Side-chain requirements of a minibinder against a Sagittula DUF218 protein

The binder covers a surface of the DUF218 domain-containing protein from Sagittula where helices rich in arginine meet a strand and loops bearing lysine, leucine and tryptophan. The starting design has 65 residues and lays two helices across this surface, the first presenting a run of acidic side chains.

Target sequence: MRIRVALVLGAKVLEGGAPSPALRRRAAHAAGLYRSGAVDALLATGGALWGGPSEAEVIARLCAEAGVPETALVLEEAARNTRENIALSLPLLARMEARRVVIVTDRAHAPRARLVARRHGLEAAVSCPVPAPWSLGRARGVMREKVAYGWYWLRG

Starting binder sequence: MKLSKEEIKERIAELFDDYVGDLQDVIEYFLELGDDDSLESFLKDIHKATDYFLKQVYNLIKENR

Folding the sequences together gives this model.
Amino acid sequence: MRIRVALVLGAKVLEGGAPSPALRRRAAHAAGLYRSGAVDALLATGGALWGGPSEAEVIARLCAEAGVPETALVLEEAARNTRENIALSLPLLARMEARRVVIVTDRAHAPRARLVARRHGLEAAVSCPVPAPWSLGRARGVMREKVAYGWYWLRG
Amino acid sequence: MKLSKEEIKERIAELFDDYVGDLQDVIEYFLELGDDDSLESFLKDIHKATDYFLKQVYNLIKENR
């Protein structure tokens, strides 16, 4: 059976093992896609780059805490950069028989993710979380999210 | 087969874009904490991002000599 997969790109795990705000947003967004039924599984990608737990492991923990069952979580923990996040996920996506892939990353990183995916022949929409809720920064983030969703629908 | 000089330049540009993204993550966390007590951790994370970028560039060049 072919499935819909959210490919959740890693963001930094910071000093003391703290997930960066970007990592937290991506994990929460991906969990939301799973819980709403928009995707059937999550593939978290990103290695242990700065001496802490891997970015993929932290994403999976945050998703599990948000109610995603472990059976829906797949980890890719060797990627060292955005190029490898995509490249090393391709064999896993093939084994999952992914019919549709949605890349989860922040709006600021979405153009880079789109370019790398295209260069590796990965057909995928990009879905971006809403930034932290404060005044003008939040308003601009919501606007960018609507543009990203419009783009996603046009491709999909 | 070894990457061409032009391909190496493109790969370095990709690594630099990743580095900028890492800096954005580090800066956002520091701003979220918003106090002097977090400055040391911020500087450590800046150094980690920089060291990691330089390591990846060095390895890329070394692998293609």

All structures and outcomes here come from computation, and none from an assay. Each variant is built on the running best, initially the starting design, and compared with it.

1. The first variant changes D to Y at position 37, on the binder's second helix, where the aspartate has no lasting target contact. The predicted effect is lower affinity. The tyrosine only grazes target L14 and the binder shifts, suggesting that the ring disturbs the fit while adding little packing.

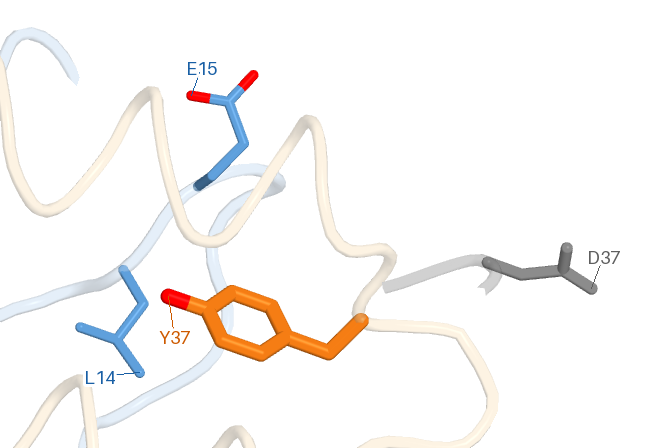
D to Y at position 37 near target L14 and E15, with the old side chain gray, the new one orange and target residues blue. These views use one predicted model apiece and draw its polar contacts as dashes; the discussion ignores those that don't recur across predictions.

2. This variant changes S to R at position 41 and Q to S at position 56. The serine lies against target E15, and the glutamine hydrogen-bonds to target N81. Carrying both mutations, the binder is predicted to bind like the running best. The arginine meets E15 without forming a salt bridge, and the short serine loses N81. New contacts from binder L31 to target A139 and M143 may offset the loss.

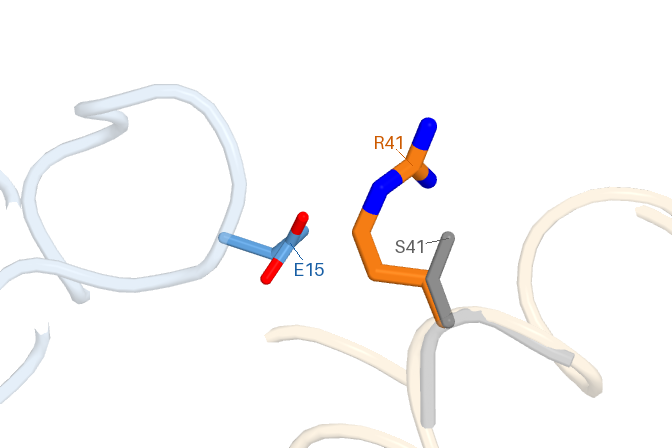
S to R at position 41, beside target E15.

3. Next come D to H at position 25 and Y to H at position 52. Binder D25, on the first helix, lightly touches target A11, K12, S20, P21, A22 and H109. Binder Y52, on the second, rests on target L49, W50 and R80 and hydrogen-bonds to the R80 backbone. In silico, affinity falls far below that of the running best. No reliable pose emerges, and this pair alone cannot show which mutation is responsible.

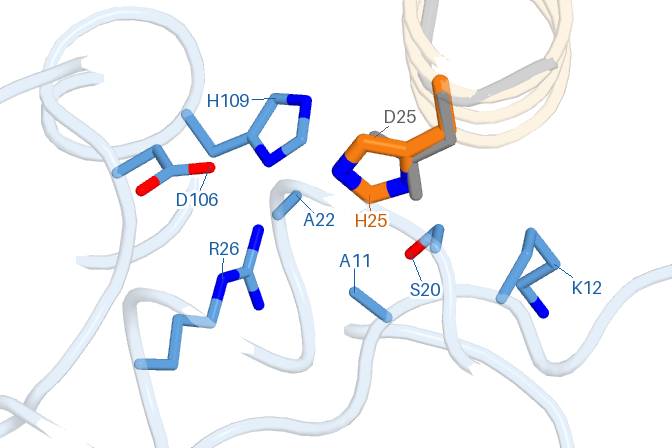
D to H at position 25, overlaid on the earlier pose among target A11, K12, S20, A22 and H109.

4. The same lightly contacting aspartate is now replaced alone, D to I at position 25. Following this mutation, the binder is expected to bind far less tightly. Again the model cannot place it with confidence. A branched, nonpolar side chain probably suits this partly polar site poorly, and losing the acid may also explain the preceding result.

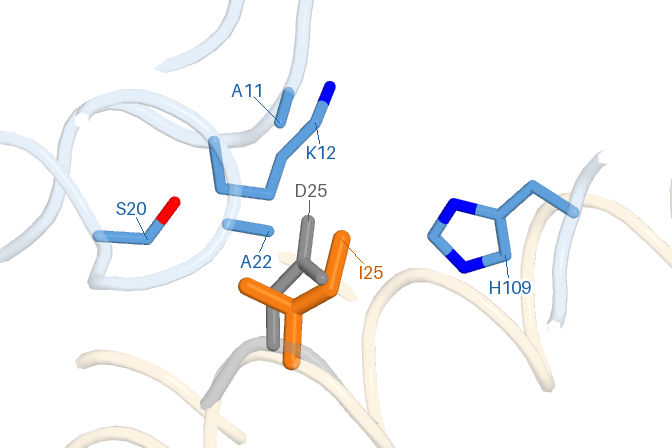
D to I at position 25, overlaid on the earlier pose near target K12, S20, A22 and H109.

5. This variant changes D to A at position 17, a first-helix residue with a backbone hydrogen bond to target R112. The mutation raises predicted affinity, and the variant becomes the running best. Alanine packs against R112, while binder D25 settles onto target S20. Alanine favors helices, and it may also relieve crowding of negative charge beside binder E14 and D18.

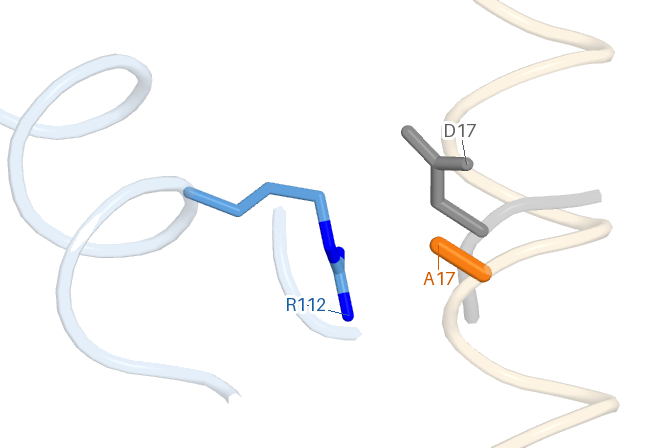
D to A at position 17, beside target R112.

6. The next mutation is Y to A at position 52, where the tyrosine covers target L49 and W50 and bonds to the backbone of target R80. With alanine here, the binder is modelled as binding about as well as the running best. The pose shifts, and the alanine only brushes W50. The tyrosine therefore seems dispensable, although the contacts do not reveal what compensates.

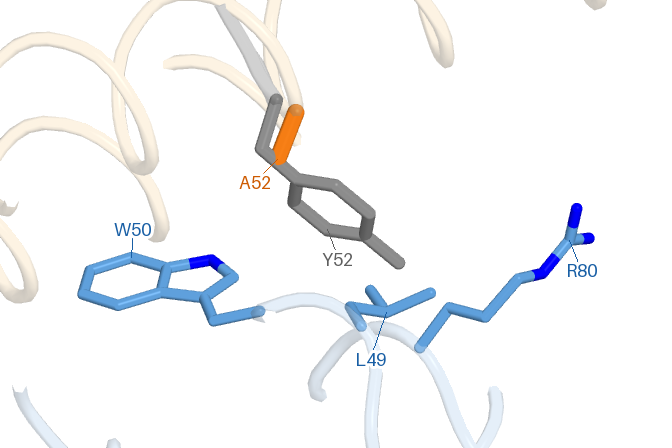
Y to A at position 52, with target L49, W50 and R80.

7. Two second-helix mutations follow, A to S at position 49 and Y to H at position 52. The alanine sits against target W50, and the tyrosine contacts target L49, W50 and R80. Computed affinity improves, and both mutations enter the running best. Serine hydrogen-bonds to target K12, which gains contacts with binder V26 and D45 but loses its salt bridge to binder D22. Histidine keeps the tyrosine's contacts and also packs against R80. Either mutation could supply the gain, but histidine's tolerance here points to position 25 as the problem in variant 3.

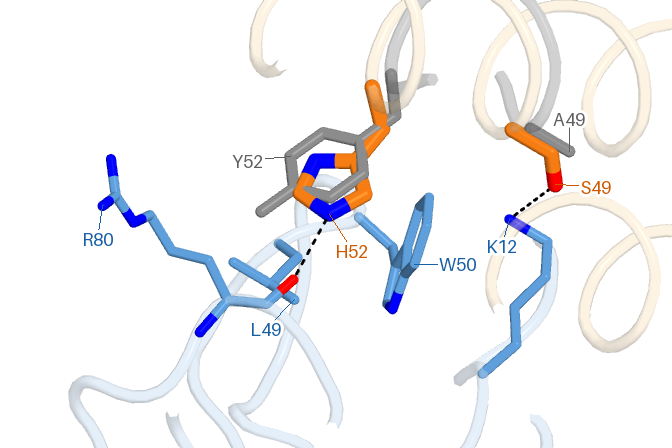
A to S at position 49 and Y to H at position 52, with target K12, L49, W50 and R80.

8. This variant changes D to E at position 25, where the aspartate now rests on target S20. Afterwards, the binder is expected to bind as tightly as the running best. Glutamate reaches the backbone of target A22 and forms a salt bridge with target R25, but also approaches target D106. Repulsion there may cancel the gains. That glutamate is tolerated, unlike isoleucine or apparently histidine, suggests a preference for an acid.

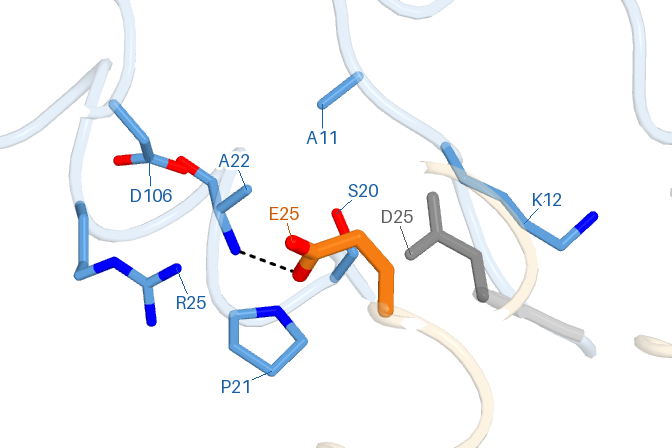
D to E at position 25, among target S20, A22, R25 and D106.

9. The mutation here is H to M at position 52, replacing a ring that contacts target L49, W50 and R80. It lowers predicted affinity. Methionine keeps L49 and W50 but loses R80, including the backbone hydrogen bond. Binder E14 also loses its salt bridge to target R119, while the first helix gains contacts with target W151 and Y152. Since alanine gave up R80 without cost in an earlier background, the wider rearrangement may matter more than that bond.

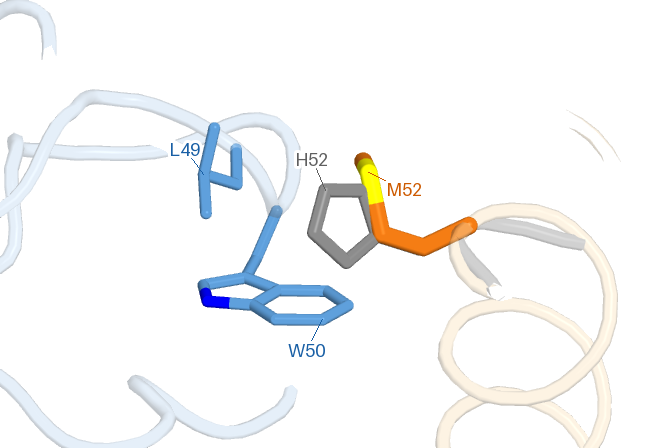
H to M at position 52, beside target L49 and W50.

10. This variant combines D to E at position 25 with L to K at position 31. The aspartate touches target S20, and the leucine has no persistent target contact. Carrying the pair, the binder is predicted to bind far worse than the running best, and it has no dependable pose. Glutamate alone was neutral, implicating the lysine or the combination. Lysine might destabilize the binder's own packing or be repelled by the basic target surface.

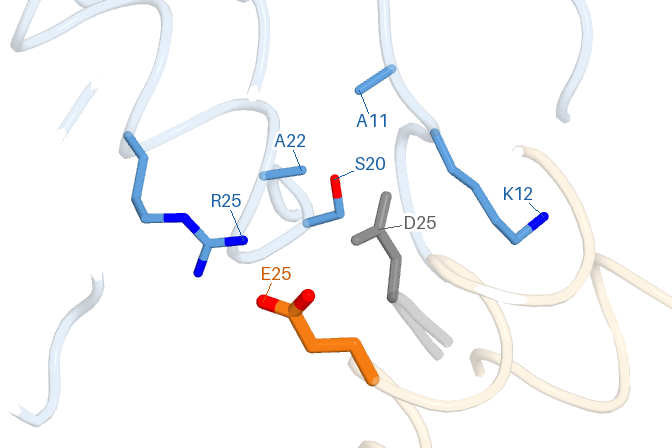
D to E at position 25, overlaid on the earlier pose near target K12, S20, A22 and R25.

11. Here D to E at position 25 accompanies V to I at position 26, where the old residues lie against target S20 and K12, respectively. In silico, affinity declines relative to the running best. Glutamate again engages target A22 and R25, but isoleucine leaves K12 and only skims target L14. Binder D22 regains its K12 salt bridge but loses target W50, and second-helix contacts with target K12 and E15 thin out. The extra bulk at position 26 is the likelier cause.

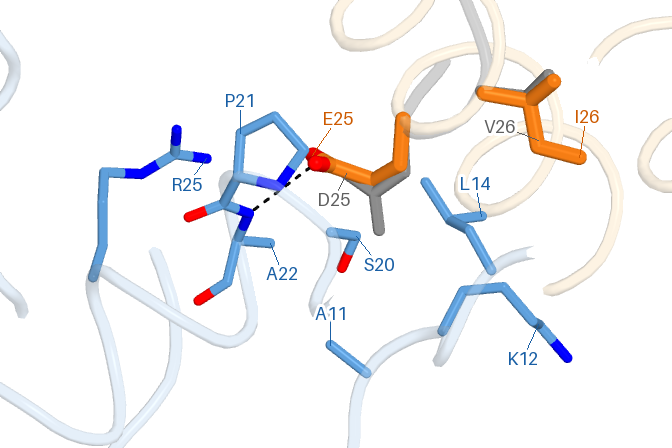
D to E at position 25 and V to I at position 26, with target K12, L14, A22 and R25.

12. The next pair is D to Q at position 22, which packs against target W50, and R to A at position 65, the binder's terminal residue, which has no stable target contact. Together they leave predicted affinity essentially unchanged. Glutamine keeps W50 and adds target K12, while the alanine stays out of contact. Position 22 apparently needs no charge in this background.

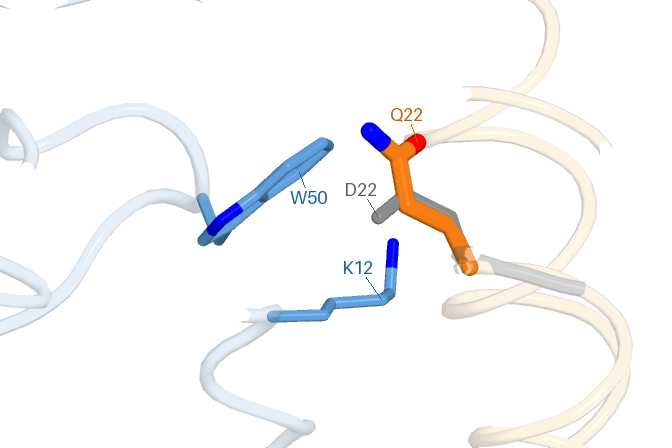
D to Q at position 22, with target K12 and W50.

13. This variant changes D to S at position 36, a second-helix residue without lasting target contact. The predicted result is affinity on par with the running best. Serine also stays clear of the target, which probably explains the indifference.

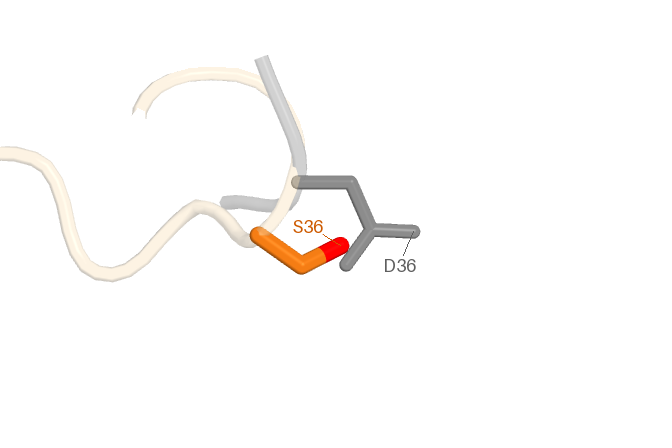
D to S at position 36, with no target residue near enough to draw.

14. The mutation is E to L at position 28, where glutamate lies on target P21 and forms a salt bridge with target R25. Carrying leucine, the binder is predicted to bind far worse. The P21 contact survives, but the bridge disappears, the pose shifts, and binder E32 loses its own bridge to target R24. The charge at position 28 likely anchors this end of the first helix.

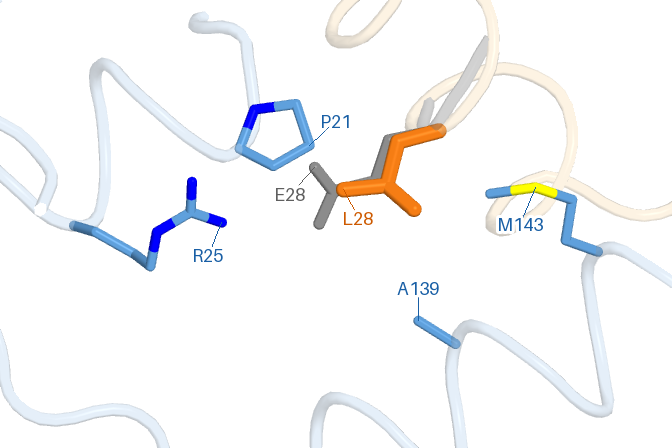
E to L at position 28, with target P21, R25, A139 and M143.

15. This variant changes D to A at position 45 and H to D at position 52. The aspartate contacts target K12, L14 and E15 and hydrogen-bonds to the E15 backbone, while the histidine contacts target L49, W50 and R80. Computed affinity drops sharply. Alanine touches only W50, the new aspartate only L49, and binder K48 loses its salt bridge to E15. The second helix seems to lose its grip at two places, though the individual effects cannot be separated.

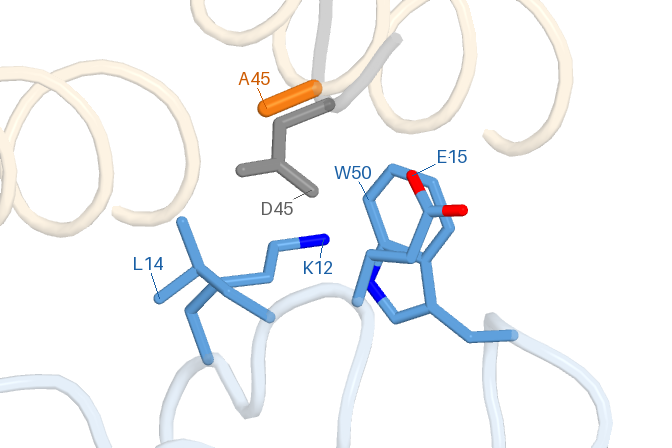
D to A at position 45, with target K12, L14, E15 and W50.

16. This variant pairs N to D at position 59 with R to A at position 65, replacing two residues without stable target contacts. Following these mutations, the binder is expected to bind about as tightly as the running best. The aspartate only grazes target R80 and the alanine remains out of contact, so both positions appear peripheral.

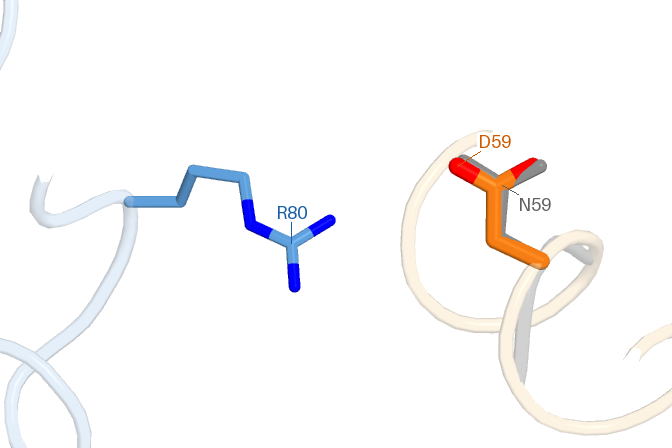
N to D at position 59, near target R80.

The best design overall is variant 7, which carries D to A at position 17, A to S at position 49 and Y to H at position 52. Its interface is modelled with confidence, and it is predicted to bind far better than the starting design.

Final binder sequence: MKLSKEEIKERIAELFADYVGDLQDVIEYFLELGDDDSLESFLKDIHKSTDHFLKQVYNLIKENR

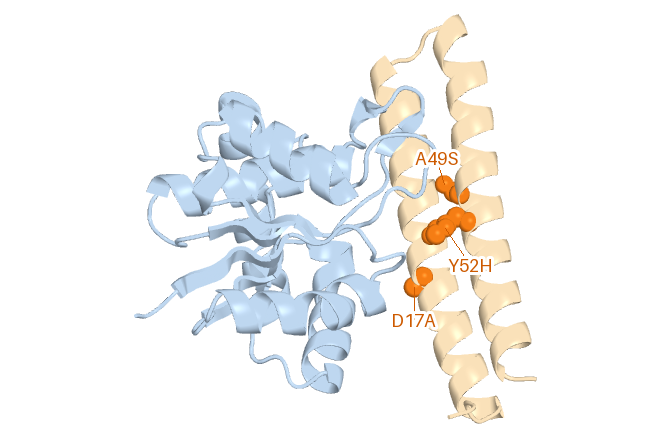
The final complex, with the target pale blue, the binder pale orange and the mutated side chains as orange spheres.

The predictions favor an acidic first helix facing the target's arginines. Binder E28 pairs with target R25, and position 25 accepts aspartate or glutamate. Binder E14 (with target R83 and R119), D18 (with target T82 and R112) and E32 (with target R24) also line the interface, although none was mutated. Acid is not needed everywhere, since alanine is preferred at position 17 and glutamine is tolerated at 22.

On the second helix, the predictions favor serine at position 49, bonded to target K12, together with histidine at 52, against target L49, W50 and R80. They also support keeping D45 at the backbone of target E15, though it was only tested in a pair. Positions 36, 59 and 65 appear permissive. The predictions argue against isoleucine or leucine in place of the acids at 25 and 28, tyrosine at 37 and methionine at 52, and, on evidence from paired mutations, histidine at 25, isoleucine at 26 and lysine at 31.